# Reading the interface between a minibinder and PtsN

The target is the PTS IIA-like nitrogen-regulatory protein PtsN from Sebaldella: MAIIENLDKKYIFLHRDFGNKEDVFHFINGILLEDGYVTEEYLPKVLERENTFPTGMELEKINVAIPHIDSKYILKENLFVITSKKGIEFNNAENNGEKLNVKIIFGLLIREHNTHINFLVKLIELFQENDKLEQILESSDKDEVIKILKDVLK

The starting binder has 69 residues: MDELIERLERLLSRHNPYAAEAFQEIENPRIKEKIAEYFEENPTDEFTETLFLHALTIALLEELKERRQ

Modelled complex:
């Protein structure tokens, strides 16, 4: 998959703190819009998506979120990764009324439906591997994070 | 269970070509069953790409958790 082959340190943000998920999306939208990955509609639509059909996932040790959105708002495919030691509040995908403290955000910019399914499958399989998630969360080295992701998502 | 999958396939084909193609390309029949069950439990007149992606995400997460048990 081209997304995995083209992982870029520019879109990996380690040990960042944000007041809330809205601040996260404001931050990343500025970068993605400037670099031509998304339309101007990405920010309002991803916020709407998270409020309606959230992507926060309660896992065994480290909660994650996988914000993703309709393909029509994506101009180029990418993966962004944000880690936060304090965590960021997201709504639970399985129960929208429940809040989760999410420490790793895997943001998906996917246009092709086949790529979307395959990537989601592989990403969910990563979530079984607590040791890998712990390595990603604890790492201060973007090259290390990319290596882990390329190995797991290949 | 095949009946639920076939019903969903017909509904998707009528209303959302993106979701219909995506659903056809899912190889694991257990994931297809979970998606079909999601829409039986959450009926809708509008099959948006967002709603389909959410149903897929929930199906994958449920499958993950069942494997651990």
């Amino acid at each position: 998959m081209a997304i995995i082959e083209n992982l870029d340190k520019k879109y990996i943000f380690l040990h960042r703190d944000f007041g809330n998920k809205e601040d996260v999306f404001h931050f990343i939208n500025g970068i993605l819009l400037e670099d031509g990955y998304v339309t101007e509609e990405y920010l309002p639509k991803v916020l709407e998506r998270e409020n309606t059909f959230p992507t926060g996932m309660e896992l065994e040790k480290i909660n994650v979120a996988i914000p993703h959105i309709d393909s029509k708002y994506i101009l180029k495919e990418n993966l962004f990764v944000i880690t936060s030691k304090k965590g960021i509040e997201f709504n639970n995908a399985e129960n929208n009324g429940e809040k989760l403290n999410v420490k790793i955000i895997f943001g998906l910019l996917i246009r092709e439906h086949n790529t979307h399914i395959n990537f989601l499958v592989k990403l969910i399989e990563l979530f079984q591997e607590n040791d890998k998630l712990e390595q990603i969360l604890e790492s201060s080295d973007k090259d290390e994070v990319i290596k882990i992701l390329k190995d797991v998502l290949k | 269970m095949d009946e639920l999958i076939e019903r969903l396939e017909r509904l998707l084909s009528r209303h959302n070509p993106y979701a219909a193609e995506a659903f056809q390309e899912i190889e694991n029949p257990r994931i297809k069953e979970k998606i079909a069950e999601y829409f039986e439990e959450n009926p809708t007149d509008e099959f948006t790409e967002t709603l389909f992606l959410h149903a897929l995400t929930i199906a994958l997460l449920e499958e993950l958790k069942e494997r651990r048990q």

The binder's fourth helix lies across the site. On one side is a target helix bearing the hydrophobic I117, L120, V121 and I124. On the other is a mixed target surface that includes R49, F53, H68, D70 and E94. The binder's second helix adds contacts around target H113.

All structures and binding outcomes here are computational estimates, and none has been measured. Each variant is made from, and compared with, the best design so far, called the working design.

## The two contact helices

The first variant is H54W+L56Y. Binder H54 rests against target F53, and L56 against target I117 and L120. The pair is predicted to bind far more weakly. The binder shifts, with W54 meeting target T55, H68 and A93, and Y56 reaching target V121, I124 and E125. The two larger rings probably cannot both fit the original pose.

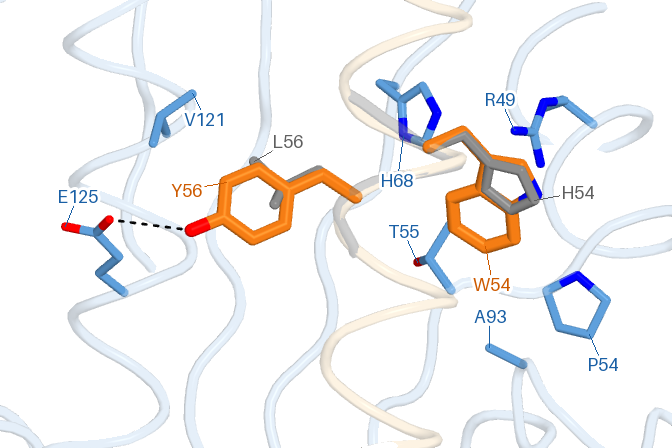
H54W+L56Y near target T55, H68, A93, V121 and E125, with the old binder laid onto the new pose, old side chains gray, new ones orange and target residues blue. Dashes in these pictures mark polar contacts in a single prediction; the text follows the consensus of the predictions, so the two can differ.

E25Y+E62S replaces one glutamate that touches target N114 and another that grazes target E94. Predicted binding is about the same. Y25 adds contacts with target I117 and N118, hydrogen-bonding to the latter, while S62 has no steady partner. Extra contacts need not improve a design.

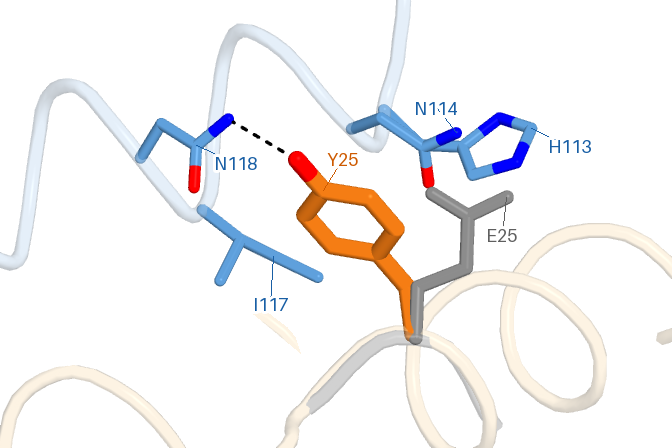
E25Y beside target H113, N114, I117 and N118.

In L53D+E62S, the same serine accompanies a change to the leucine lying against target H68 and H116. Again the prediction hardly moves. D53 hydrogen-bonds to target H116 but sits near the like charge of target D70, so gain and cost may cancel.

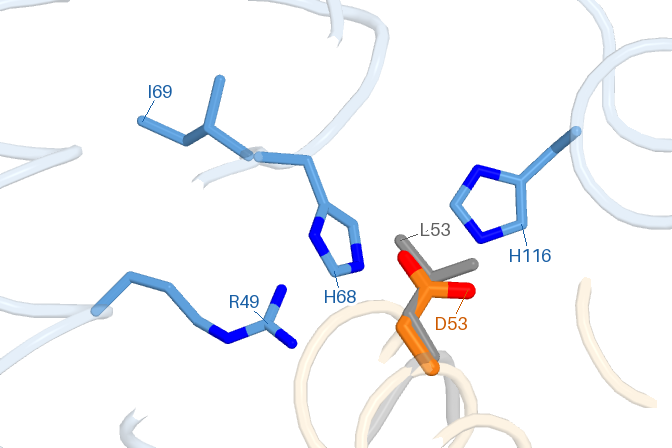
L53D with target R49, H68, I69 and H116.

E49K reverses the charge of a glutamate that lies close to target D70 and hydrogen-bonds to the side chain and backbone of target S71. It is predicted to bind much more weakly. No reliable pose emerges, so the new contacts are unknown. Although lysine looks a natural partner for aspartate, the glutamate's hydrogen bonds may matter more.

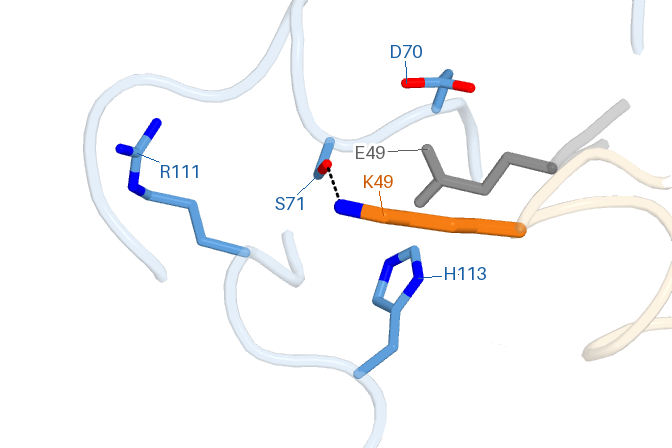
E49K with target D70, S71, R111 and H113.

L53H+H54I alters adjacent residues, the first touching target H68 and H116, the second target F53. Far weaker binding is predicted. The pose changes: H53 moves to target L120, I54 meets target I66 and H68, and the second helix loses contacts with target H113 and N114. One or both original residues probably help seat the binder.

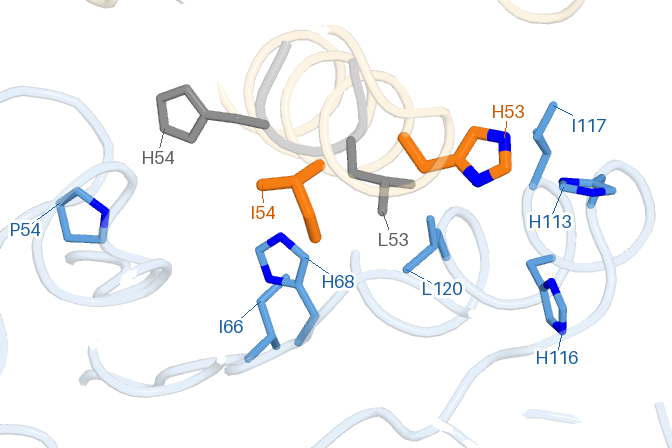
L53H+H54I among target I66, H68, H116 and L120.

I35V+T57S trims an isoleucine with no steady target contact and a threonine hydrogen-bonded to target H68. This variant is predicted to bind about as tightly as the working design. S57 only brushes its surroundings, suggesting that the threonine's hydrogen bond contributes little.

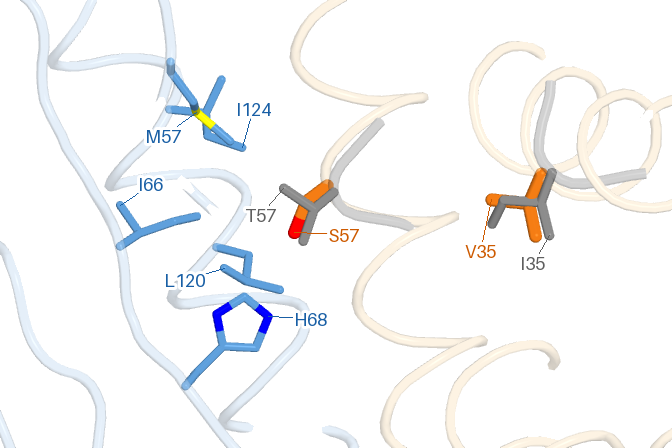
I35V+T57S, shown with target M57, I66, H68, L120 and I124.

A22I+E49N enlarges an alanine facing target I117 and shortens the glutamate bonded to target S71. The result is predicted to bind more weakly. I22 adds contact with target H113. N49 bonds to target D70 instead of S71, and binder T50 loses its bonds to that aspartate. The rearranged network may be responsible, though neither substitution is tested alone.

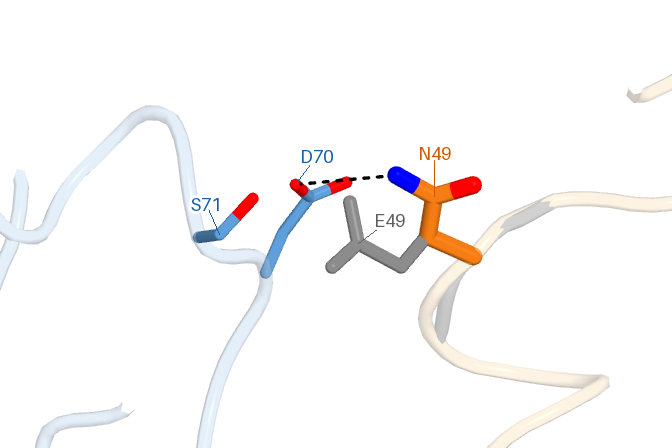
E49N beside target D70 and S71.

## The acidic rim and hydrophobic patches

K65N removes a lysine that forms a salt bridge with target E94. Predicted binding is essentially unchanged. N65 scarcely reaches that glutamate, so the lysine's bridge appears dispensable, as is common where water competes for the charges.

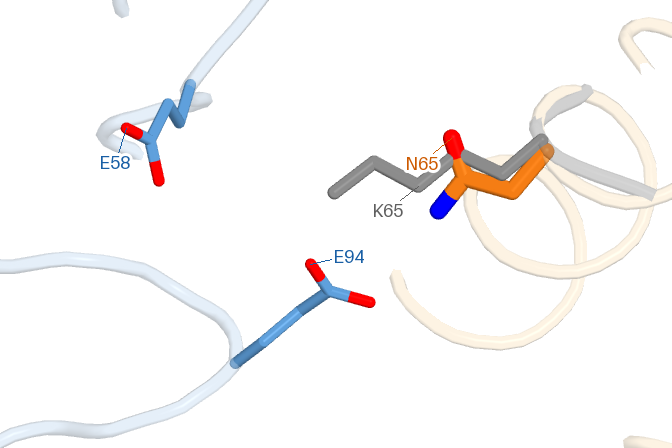
K65N near target E58 and E94.

L60I changes the branching of a side chain nestled against target L120, V121 and I124. The prediction stays level. I60 keeps the same partners, suggesting that this hydrophobic patch accepts either shape. The starting sequence is still the working design.

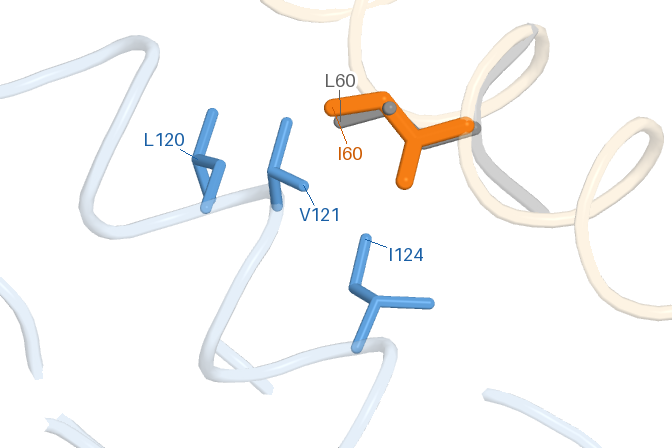
L60I against target L120, V121 and I124.

L51M+K65R changes the leucine on target F53 and the lysine paired with target E94. This variant is predicted to bind more tightly, and both substitutions enter the working design. M51 stays on the aromatic ring, while R65 keeps the salt bridge and adds a hydrogen bond to the backbone of target E58. Arginine's broad guanidinium group can serve two partners, which may explain the gain, but methionine could also contribute.

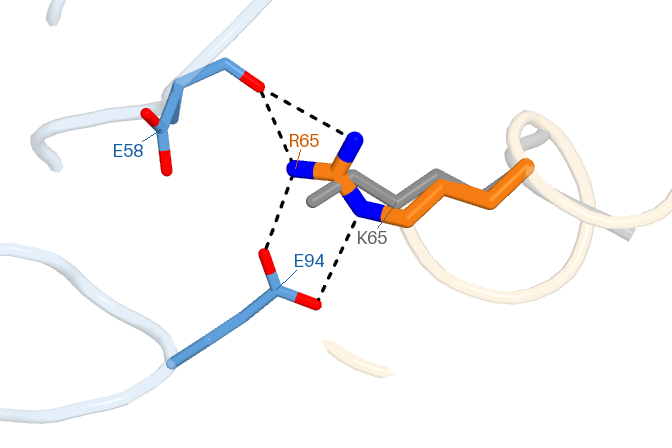
K65R near target E58 and E94.

## The surface around target R49 and H68

Y18T+T57F changes a tyrosine on target H113 and a threonine that now only skims target M57, I66, H68 and L120. It is predicted to bind more weakly. T18 keeps its partner and F57 fits against target M57, I66, L120, I124 and F127, but binder E21 and I26 lose contacts. The new ring may disturb the fit elsewhere, or the loss of tyrosine may be costly.

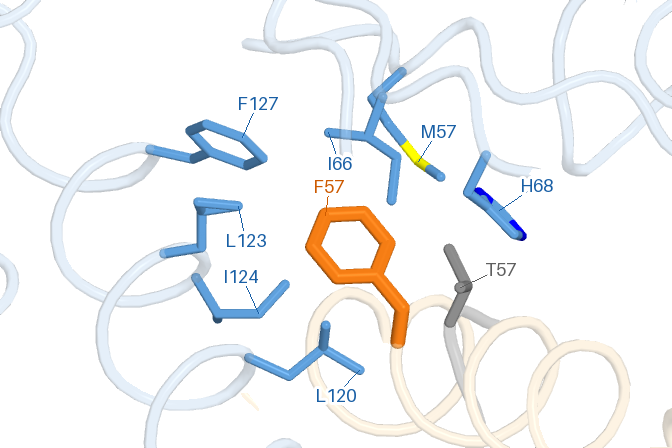
T57F among target M57, I66, L120, I124 and F127.

T50V replaces a threonine that touches target R49 and F53 and hydrogen-bonds to target D70. Predicted binding holds steady. Valine, similar in shape, keeps the packing without the hydrogen bonds, so shape seems to matter more here than the hydroxyl.

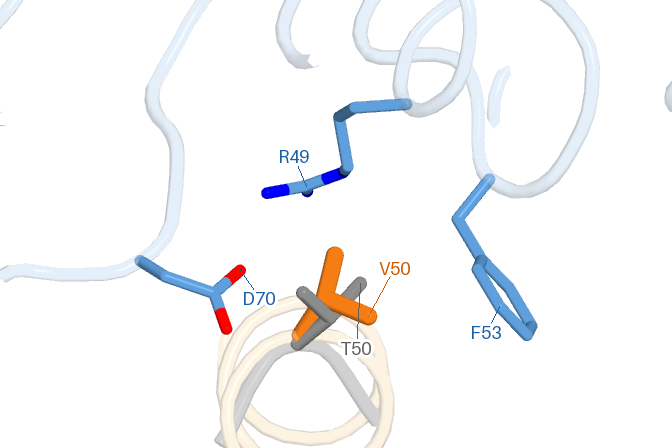
T50V beside target R49, F53 and D70.

T57E puts a charge where threonine makes only glancing contacts around target H68. No clear change in binding is predicted. E57 forms a salt bridge with target R49 and a hydrogen bond with target H68, while binder L53 loses contact with that histidine. Accommodating the long side chain may offset the new bonds.

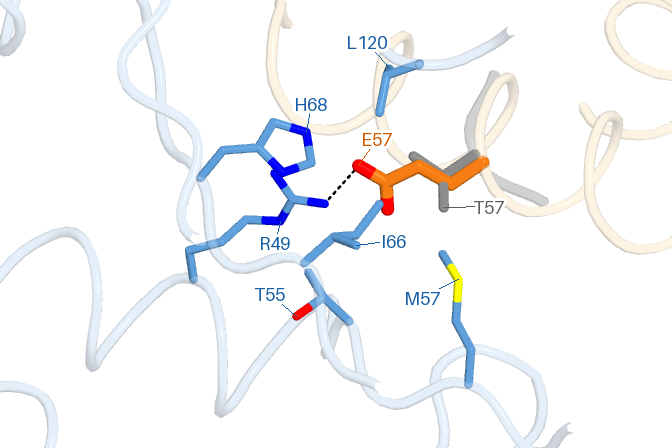
T57E with target R49, M57, I66 and H68.

T50Q+L61K changes the threonine bonded to target D70 and a leucine lying on target M57 and E94. The pair is predicted to bind more weakly. Q50 keeps its packing and backbone hydrogen bond but loses the side-chain bond. K61 pairs with target E94 and bonds to the backbone of target E58, which binder R65 releases. The lysine may simply compete with the arginine, although glutamine's size could also matter.

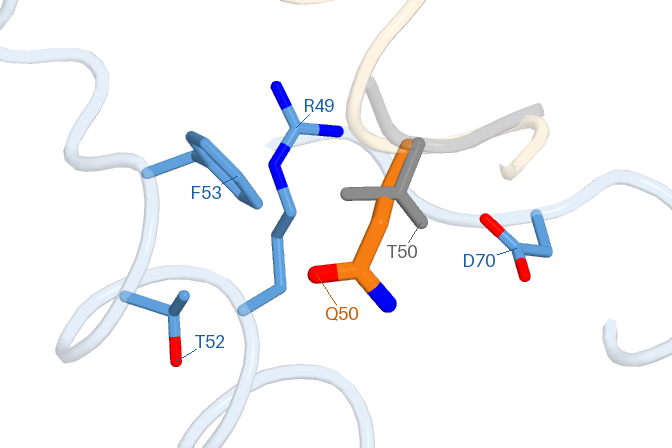
T50Q beside target R49, T52, F53 and D70.

T57D places a shorter acid at the loosely held threonine near target H68. It is predicted to bind more tightly and joins the working design. D57 forms a salt bridge with target R49, hydrogen-bonds to target H68 and touches target M57. Binder Y18 also gains bonds to the backbone of target R111 and H113. Since glutamate offers the same charge without a gain, aspartate's length probably fits better.

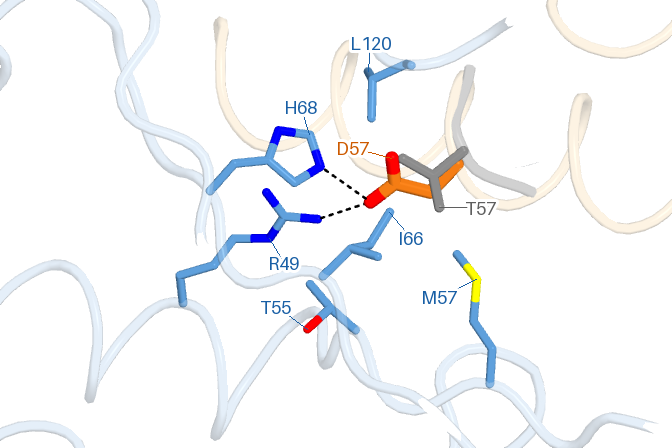
T57D with target R49, M57, I66 and H68.

## The flanks and the polar contacts

H54K+L64F changes the histidine on target F53 and A93 and a leucine on target I124, F127 and Q128. Weaker binding is predicted. K54 stays on target F53 and bonds to the backbone of target P54 and A93, while F64 loses target F127. Either the loss of histidine's flat ring or the added bulk at position 64 might outweigh the new bonds.

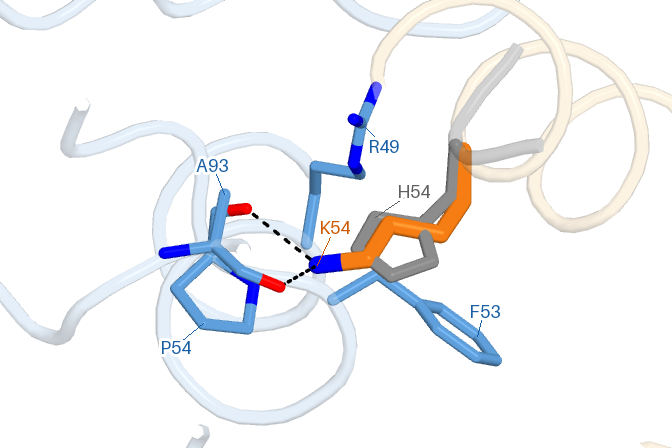
H54K near target R49, F53, P54 and A93.

A22I+L64A enlarges the alanine on target I117 and shrinks the leucine on target I124, F127 and Q128. This combination is predicted to bind more tightly, and both substitutions are carried forward. I22 lies against target H113 and H116, A64 keeps only target Q128, and binder H54 gains a bond to the backbone of target A93. Redistributing bulk may let the helices settle better, but neither substitution can take sole credit.

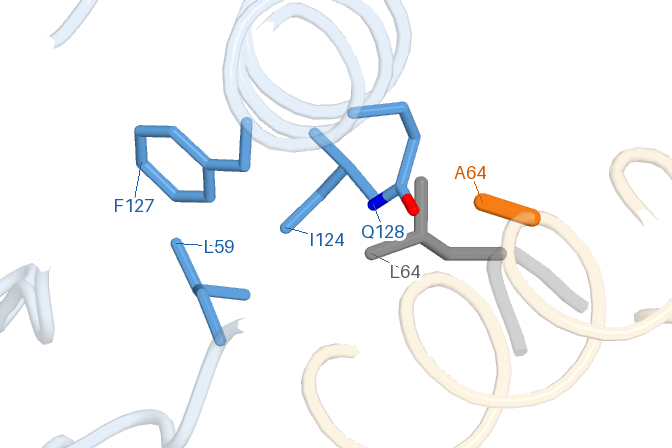
L64A near target L59, I124, F127 and Q128.

E21G+T50V removes a side chain touching target H113 and again replaces the threonine bonded to target D70. Predicted binding is comparable to that of the working design. G21 makes only faint contact, and V50 again keeps target R49 and F53 without hydrogen bonds. Neither the glutamate nor the hydroxyl appears essential.

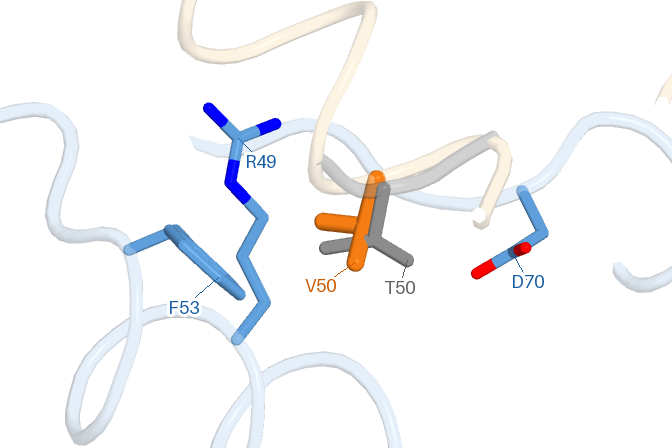
T50V with target R49, F53 and D70.

D57N+R65A neutralizes the aspartate bonded to target R49 and H68 and the arginine bonded to target E58 and E94. It is predicted to bind more weakly. N57 keeps the hydrogen bond to target H68 but loses the salt bridge, and A65 has no lasting contact. Losing these charged interactions is the likely cost, though their shares cannot be separated.

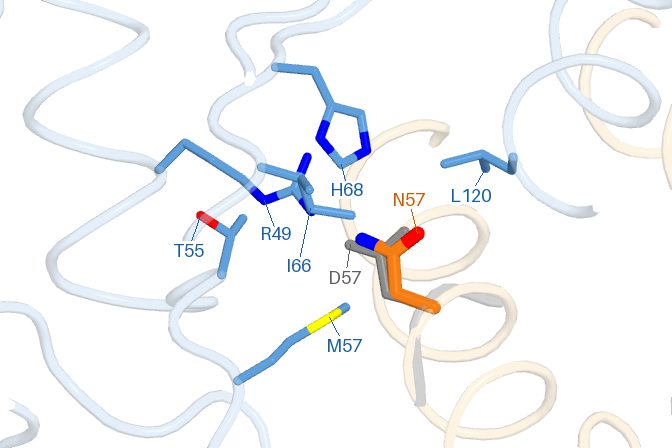
D57N with target R49, M57, I66 and H68.

## The whole interface

The best design overall carries A22I+L51M+T57D+L64A+K65R and is predicted to bind far more tightly than the start. Its sequence is: MDELIERLERLLSRHNPYAAEIFQEIENPRIKEKIAEYFEENPTDEFTETMFLHALDIALLEEARERRQ

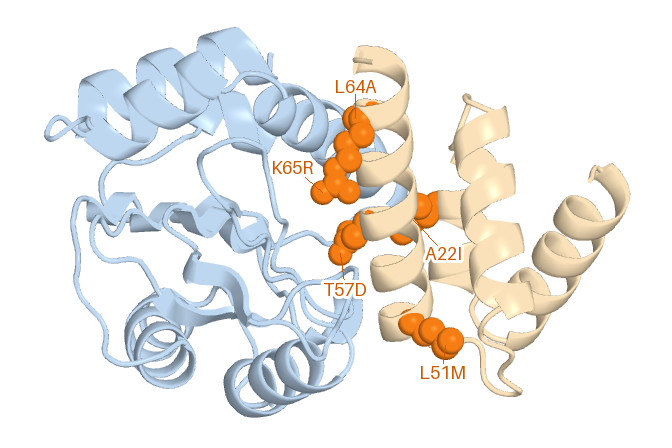
The final complex, with the target pale blue, the binder pale orange and the side chains that differ from the start as orange spheres.

The predictions favor a binder helix that combines hydrophobic packing with well-placed charges. Binder L56 and either leucine or isoleucine at 60 cover the target's hydrophobic helix, while M51 and H54 rest on target F53. Position 57 does best with a short acid facing target R49 and H68, and position 49 with a glutamate bonding to target S71. Arginine at 65, reaching target E58 and E94, is favored together with M51. Isoleucine at 22, against target H113 and H116, is favored together with a small residue at 64. Position 50 accepts either threonine or valine.

The clearest thing the predictions disfavor is lysine at binder position 49. They also argue for caution in replacing H54, placing aromatic rings at 56, 57 or 64, putting lysine at 61, or removing the charges at 57 and 65, although each of these warnings rests on paired substitutions.